# An antibody Fv against a CdiI immunity protein

A tyrosine on a loop of the target lay where the antibody's two variable domains met, touched by both heavy and light chains. The target was the CdiI immunity protein domain-containing protein of Paludifilum halophilum. All structures here were modelled, so every effect on binding is a prediction rather than a measurement.

Target sequence: MCDQEKIKDEMFDFLASEFHQDIESPEEALQELIRESDYIVLDNTLKFIKKFLELKISQEEKSEFIKEHACIYFPAIGMTPLEWLKKIATDLEQSVKVKKAEEKGR

Starting design: VH: EVQLVESGGGLVQPGGSLRLSCAASGFPVRKVDMHWVRQAPGKGLEWVGLIRPYKGKIIYDPKFQDRATISADNSKNTAYLQMNSLRAEDTAVYYCARMYNKLLAYWGQGTLVTVSS VL: DIQMTQSPSSLSASVGDRVTITCRASRDISNRLNWYQQKPGKAPKVLIYYAKFLEEGVPSRFSGSGSGTDYTLTISSLQPEDFATYYCLQDYSYPWTFGQGTKVEIK

The predicted pose of the binder on its target:
């Protein structure tokens, strides 16, 4: 059996650490994470986000998990919890590509 | 099902101390922010403070900071509010509440503390 | 500390009336304003968050508006079950602070 509880624990640690009650905004918190992290850290983050999205639990269960652990007013940003998390994954993927290119001497 | 149950209220003399408990079920206390809010009889709501057990962070309203202690015990799934040097104006119903979706969405029933000389 | 001044402190209105309650912050709170309803002997219940968004299960006759320092809760057509005390809460800055409350009585 896949380590569903380990994936959830990693996801909890990420959401509670990066999207806590005291952030200025979700977008600013994401940009700070990208600025402060090397591409290896961001790529590892992206990998467990993808594993969470692929879990064999309902979409409702995934949404409730995100709402429970991320301090975000989702209607205010115009996204559902799952839409937001998928956008986060897309932004991280792009940032990994950019940072990798910069590391290799571009 | 998410449930919060406060206990430990009662009658205490001025200058005394009390420890209130907030027993939680349906979620692990270590993974959420837990808040304490009080309400004097016939009066409004007053925020006391919070604990973020995951990060070890505790924040108080400054007017309580030198005589209140908020804590949590993960093995008992319980948050605590210790109040010392109690005064008549500390007479209130004390609520615990948990954060959900950036809101105080789940509350206990409250426990009454009466401070009388 | 951010002071929240709520008005009126009480009001009486008839079923079907439009009711407005205001909350003023001592400085800009950037829409970090929530509205709570409390019935006697019960814990508070959230109605409105981030100034204007309705919590799930709350009737659409409730609405919130405002920005900066001035915020309003509106009940478009007052119902008998809306007899309660209403509080605003700012969660912009610690310590979090509530308004002093508005008691709504049905005539």
């Amino acid at each position: 059996m896949c380590d569903q509880e380990k994936i959830k624990d990693e996801m909890f640690d990420f959401l509670a650490s990066e999207f806590h009650q005291d952030i200025e905004s979700p977008e600013e918190a994401l940009q700070e994470l990208i600025r402060e992290s090397d591409y290896i850290v961001l790529d590892n983050t992206l990998k467990f986000i993808k594993k969470f999205l692929e879990l064999k639990i309902s979409q409702e269960e995934k949404s409730e998990f995100i709402k429970e652990h991320a301090c975000i007013y989702f209607p205010a940003i115009g996204m559902t919890p799952l839409e937001w998390l998928k956008k986060i994954a897309t932004d991280l993927e792009q940032s990994v590509k950019v940072k990798k290119a910069e590391e290799k001497g571009r | 099902e998410v449930q919060l149950v406060e206990s430990g209220g009662g009658l205490v003399q001025p200058g005394g101390s009390l420890r209130l408990s907030c027993a939680a079920s349906g979620f692990p206390v270590r993974k959420v922010d837990m808040h304490w809010v009080r309400q004097a009889p016939g009066k409004g709501l007053e925020w006391v403070g919070l604990i973020r057990p995951y990060k070890g962070k505790i924040i108080y309203d400054p007017k309580f900071q030198d005589r209140a202690t908020i804590s949590a015990d993960n093995s008992k799934n319980t948050a605590y509010l210790q109040m010392n040097s109690l005064r008549a104006e500390d007479t209130a119903v004390y609520y615990c509440a948990r954060m959900y979706n950036k809101l105080l969405a789940y509350w206990g029933q409250g426990t009454l503390v009466t401070v009388s000389s | 500390d951010i002071q929240m001044t709520q008005s009126p402190s009480s009001l009486s209105a008839s079923v079907g009336d439009r009711v407005t309650i205001t909350c003023r912050a001592s400085r800009d709170i950037s829409n970090r304003l929530n509205w709570y309803q409390q019935k006697p002997g019960k814990a508070p219940k959230v109605l409105i968050y981030y100034a204007k968004f309705l919590e799930e299960g709350v009737p659409s006759r409730f609405s919130g508006s405002g920005s900066g320092t001035d915020y309003t809760l509106t009940i478009s057509s007052l119902q008998p079950e809306d007899f309660a005390t209403y509080y605003c809460l700012q969660d912009y800055s610690y310590p979090w602070t509530f308004g002093q409350g508005t008691k709504v009585e049905i005539k």

Numbering is sequential along each chain and follows no antibody scheme. Antibody residues are marked heavy or light, and all others belong to the target.

The tyrosine was target Tyr73, initially surrounded by heavy Lys102 and Leu103 and light Tyr49, Tyr50 and Asp91. The heavy chain also reached the target helix carrying Glu64, Lys67, Glu68 and His69, and another carrying Asp9, Phe12 and Ala16. Both chains met the target loop at Gln21 and Asp22.

## Heavy CDR-H3 and CDR-H2 at the target loops

The first mutant carried heavy K102Y. This CDR-H3 lysine had hydrogen-bonded to the backbone of target Gln21 and lain against Cys71, Ile72 and Tyr73. The mutant ranked far worse than the starting design. It could not be placed reliably on the target, possibly because a rigid ring could not follow the lysine's path between the two loops.

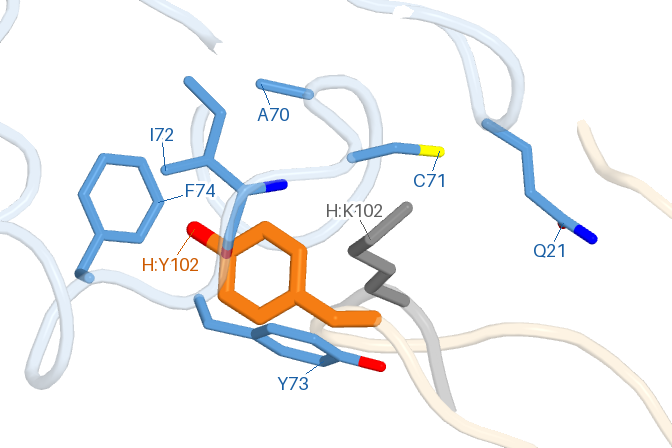
Heavy K102Y laid onto the earlier pose, with the old side chain gray, the new one orange, and target Gln21, Ala70, Cys71, Ile72, Tyr73 and Phe74 blue. Throughout, dashed lines are the polar contacts of just the one model drawn; only those that persist from model to model count as bonds in the text.

Heavy R52K replaced the CDR-H2 arginine that formed a salt bridge with target Asp22. The substitution was predicted to weaken binding. No dependable pose emerged, so the cause was unclear, but keeping the positive charge was evidently not enough.

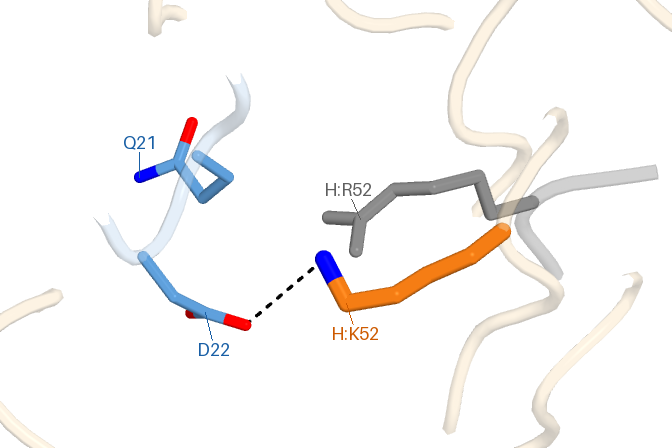
Heavy R52K with target Gln21 and Asp22.

In the same loop, heavy K55L changed a lysine that only grazed target Ser17. This mutant ranked better and became the best design so far. The leucine rested against target His20, suggesting that a branched nonpolar side chain suited the histidine ring better than a flexible, charged one.

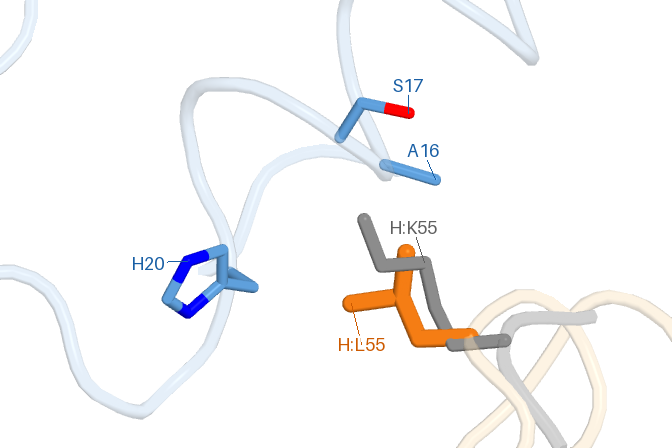
Heavy K55L beside target Ala16, Ser17 and His20.

## Light CDR-L3 at target Tyr73

Light D91N neutralized an aspartate that hydrogen-bonded to target Tyr73. It was predicted to destabilize the complex and was dropped. The asparagine still bonded to the tyrosine, and heavy Met99 gained contact with target Gln21, so the contacts did not explain the result. A neutral amide may have been a poorer hydrogen-bond partner than the carboxylate.

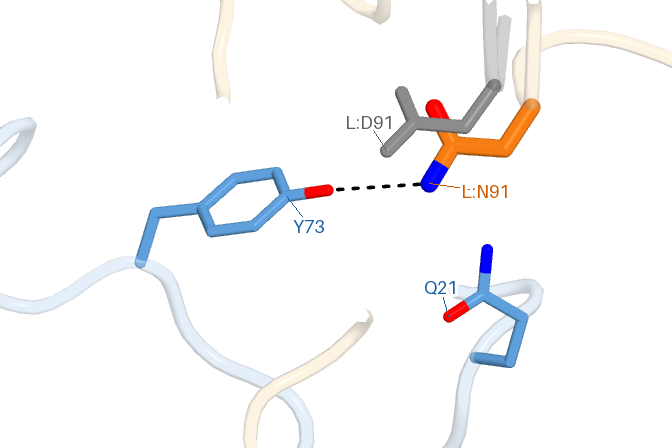
Light D91N with target Gln21 and Tyr73.

## Heavy CDR-H2 at target His20 and Asp22

Heavy R52K was next made with heavy Leu55 present, again replacing the arginine paired with target Asp22. It ranked far worse than the best design so far. The model again gave no trustworthy placement, and the nearby leucine had not made lysine acceptable.

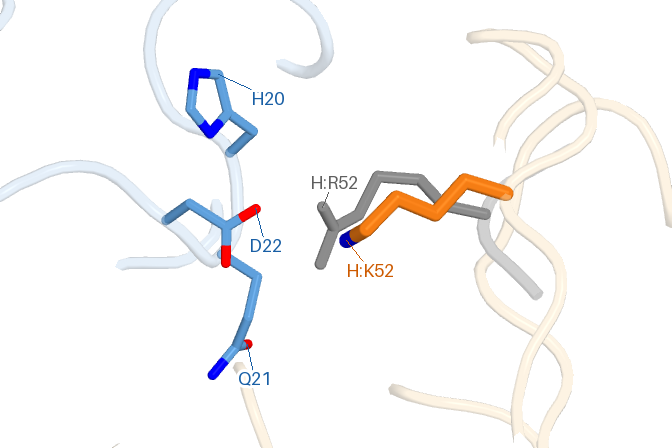
Heavy R52K near target His20, Gln21 and Asp22.

Heavy L55V shortened the side chain lying against target His20. Binding was predicted to weaken, and the leucine stayed. Valine made no consistent contact with the target. It is nonpolar too but a carbon shorter, so reach probably mattered at this position.

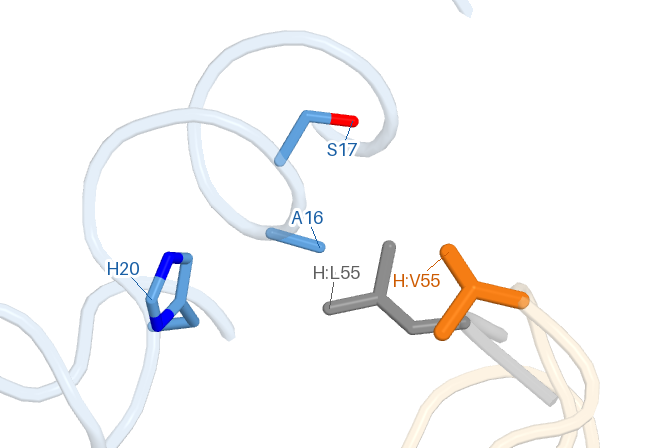
Heavy L55V beside target Ala16, Ser17 and His20.

## The light framework at target Tyr73

Light Y49V replaced a framework tyrosine that touched target Tyr73 and Pro75. The substitution was predicted to stabilize the complex and was carried forward. Valine kept only the contact with target Tyr73, which gained packing from light Phe53 and a hydrogen bond from light Glu55 while losing its bond to light Asp91. The smaller side chain may have let the target ring settle differently against the light chain.

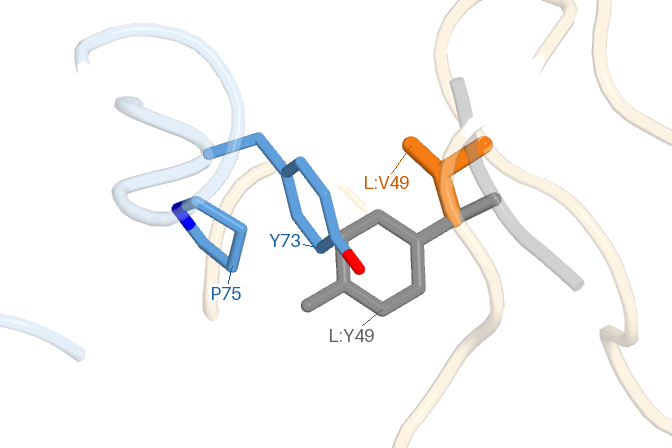
Light Y49V with target Tyr73 and Pro75.

## Heavy CDR-H3 and CDR-H1 along the charged helix

Heavy N101Q lengthened a CDR-H3 residue that lay against target Lys67 and shared a backbone-to-backbone hydrogen bond with it. The mutant ranked better and became the best design so far. Glutamine kept the packing without the backbone bond, and the hydrogen bond from heavy Lys102, by then on the side chain of target Gln21, returned to that residue's backbone. A small adjustment of the loop may have helped, though the contacts gave no clear reason.

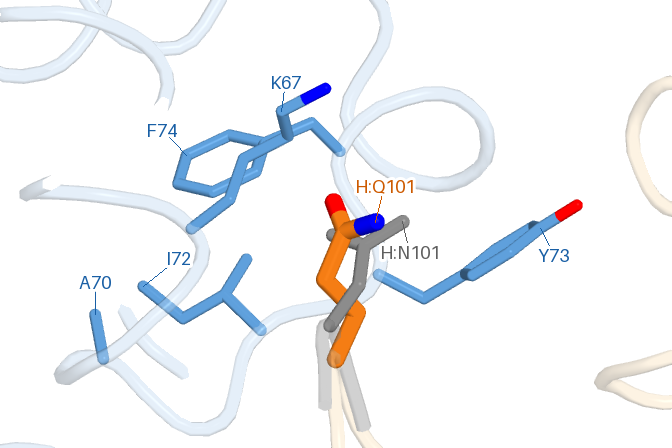
Heavy N101Q with target Lys67, Ala70, Ile72, Tyr73 and Phe74.

At the base of CDR-H3, heavy R98L replaced an arginine salt-bridged to target Glu68. This was predicted to weaken binding. Leucine found no lasting contact, and the bond between light Glu55 and target Tyr73 also disappeared. Leaving the glutamate without its positive partner was the likeliest cost.

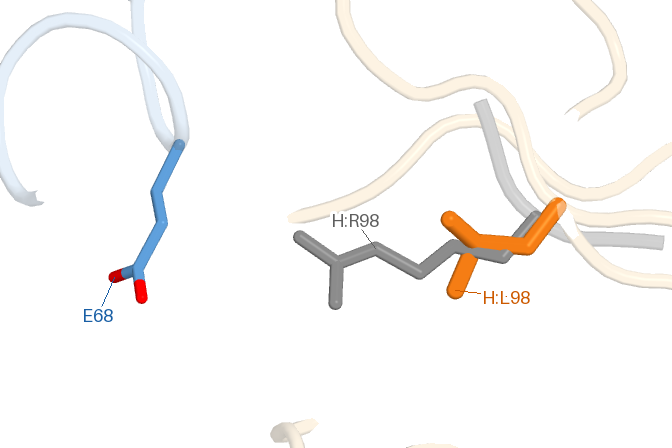
Heavy R98L with target Glu68.

Heavy V32H changed a CDR-H1 valine that had no consistent contact with the target. The substitution was predicted to strengthen binding and was kept. Histidine packed against target Glu68, probably because its longer, polar side chain spanned a gap and suited the acidic surface.

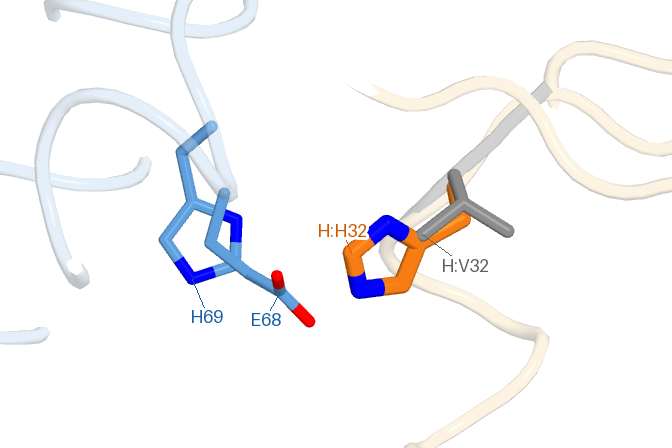
Heavy V32H beside target Glu68 and His69.

Heavy Y100A removed a CDR-H3 ring that lay across target Glu64, Lys67 and Glu68 and hydrogen-bonded to Glu64. The mutant ranked worse. Alanine no longer engaged the helix, and the lost packing and hydrogen bond could both have contributed.

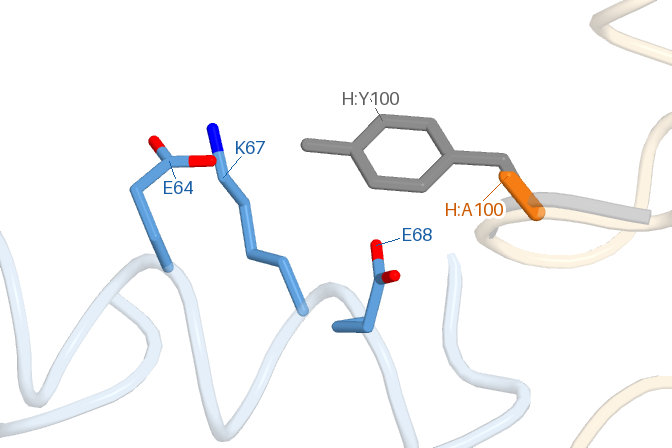
Heavy Y100A with target Glu64, Lys67 and Glu68.

## Around target Asp22, Glu68 and Tyr73

Heavy R52H put histidine in place of the arginine bridging to target Asp22. The ranking was essentially unchanged, and arginine was retained. Histidine made no stable contact, heavy Leu55 left target Ser17 and His20, and heavy Tyr54 left target Ala16. In exchange, heavy Asp33 packed against target Gln21, heavy His35 hydrogen-bonded to that glutamine, and heavy Tyr54 bonded to target Asp13. These gains may have offset the losses, making the salt bridge replaceable.

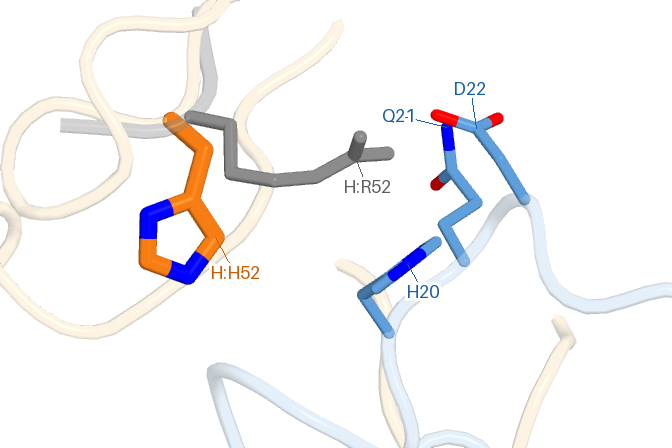
Heavy R52H near target His20, Gln21 and Asp22.

Heavy H32S exchanged the histidine resting on target Glu68 for serine. The complex was predicted to be destabilized. Serine had no persistent contact, suggesting that polarity without reach did little here.

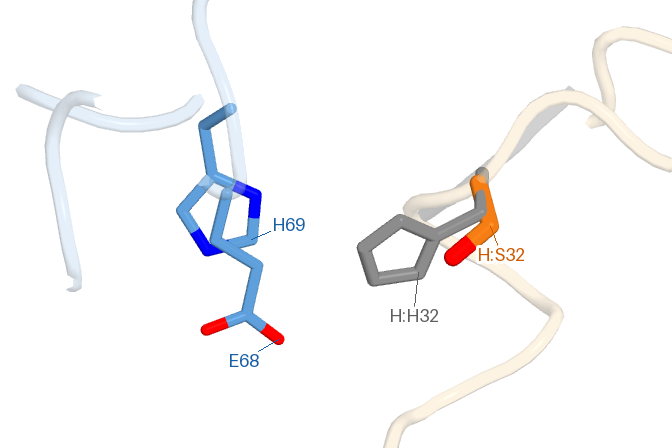
Heavy H32S beside target Glu68 and His69.

Light V49Y restored the original tyrosine where valine touched target Tyr73. This mutant ranked worse, so valine stayed. The tyrosine also contacted target Tyr73, but light Tyr50 came away from target Ala76. Both directions of the swap were consistent with a large ring crowding this corner.

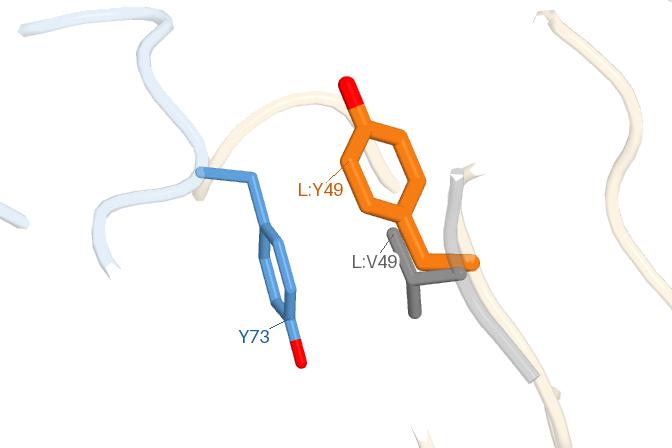
Light V49Y with target Tyr73.

Heavy R52K was then made in the updated design, where the arginine still paired with target Asp22. It was predicted to weaken binding. Lysine merely brushed target Gln21, and heavy Leu55 lost target Ser17 and His20. Heavy Lys31 gained a salt bridge to target Asp9, and light Arg32 bonded to the backbone of target Gln21. Lysine seemed unable to reproduce arginine's reach and geometry, and these gains apparently compensated less well than those seen with histidine.

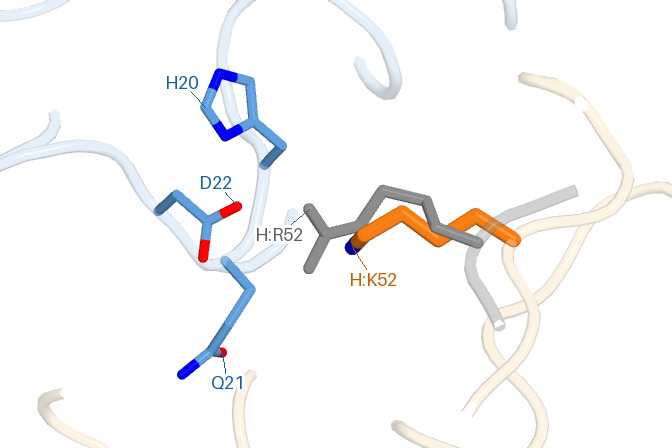
Heavy R52K with target His20, Gln21 and Asp22.

Heavy H32N placed an amide where the histidine ring met target Glu68. It ranked worse than the best design so far. Asparagine only skimmed the glutamate, while heavy Met99 gained contact with target Cys71 and heavy Leu55 lost target Ser17. Like valine and serine, it was probably too small to supply the ring's packing.

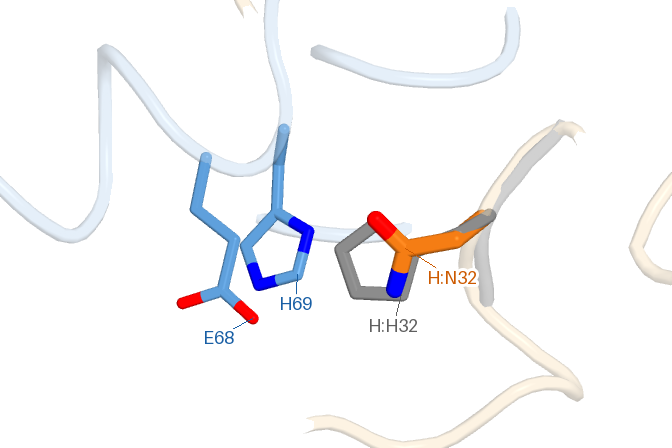
Heavy H32N beside target Glu68 and His69.

## The edges at target Phe12 and Ala76

Heavy K31Q neutralized a CDR-H1 lysine that lay against target Phe12 and His69 but no longer made its starting salt bridge to Asp9. Predicted binding stayed about level, and the substitution was not adopted. Glutamine touched the same residues, suggesting that this packing did not depend on charge.

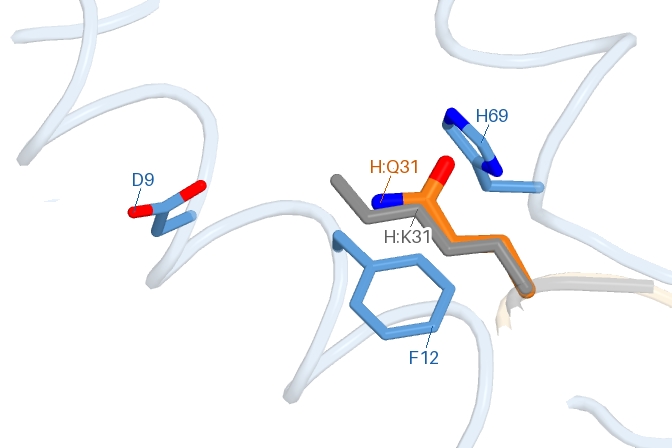
Heavy K31Q with target Asp9, Phe12 and His69.

In CDR-L2, light Y50T replaced a tyrosine resting on target Ala76. The mutant ranked about the same, and tyrosine was kept. Threonine made only glancing contact with target Tyr73, heavy Gln101 gained packing on that same residue, and heavy Lys102 lost its bond to the backbone of target Gln21. Either the ring contributed little or the changes balanced out.

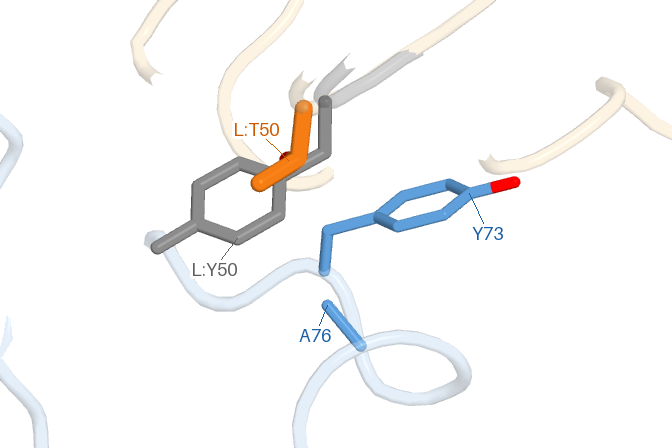
Light Y50T with target Tyr73 and Ala76.

## The whole interface

The best design overall carried heavy V32H, K55L and N101Q together with light Y49V. It ranked far better than the starting design, and its interface was modelled with confidence.

Final design: VH: EVQLVESGGGLVQPGGSLRLSCAASGFPVRKHDMHWVRQAPGKGLEWVGLIRPYLGKIIYDPKFQDRATISADNSKNTAYLQMNSLRAEDTAVYYCARMYQKLLAYWGQGTLVTVSS VL: DIQMTQSPSSLSASVGDRVTITCRASRDISNRLNWYQQKPGKAPKVLIVYAKFLEEGVPSRFSGSGSGTDYTLTISSLQPEDFATYYCLQDYSYPWTFGQGTKVEIK

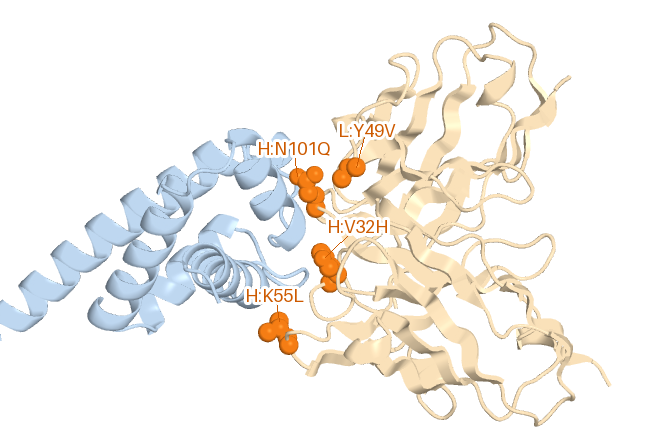
The final complex, with the target pale blue, the antibody pale orange and the side chains that differ from the start as orange spheres.

Along the target's charged helix, the predictions favored long or ring-bearing polar side chains. Heavy Arg98 paired with target Glu68, heavy His32 packed against the same glutamate, heavy Tyr100 covered the helix and bonded to target Glu64, and heavy Gln101 lay on target Lys67. At the target's loops, they favored a slender lysine at heavy 102, a leucine long enough to reach target His20 at heavy 55, and an arginine facing target Asp22 at heavy 52, where histidine did about as well through other contacts.

Around target Tyr73, the preference was for a compact valine at light 49 and, when tested before that valine arrived, aspartate over asparagine at light 91. Heavy Tyr54 and Leu103 and light Phe53, Tyr94 and Trp96 supplied further aromatic or nonpolar packing but were never varied. Heavy 31 tolerated glutamine, and light 50 tolerated threonine.

The predictions argued against a bulky tyrosine at heavy 102 or light 49, smaller side chains at heavy 32, 55 or 100, a nonpolar leucine at heavy 98, and treating lysine as a stand-in for arginine at heavy 52.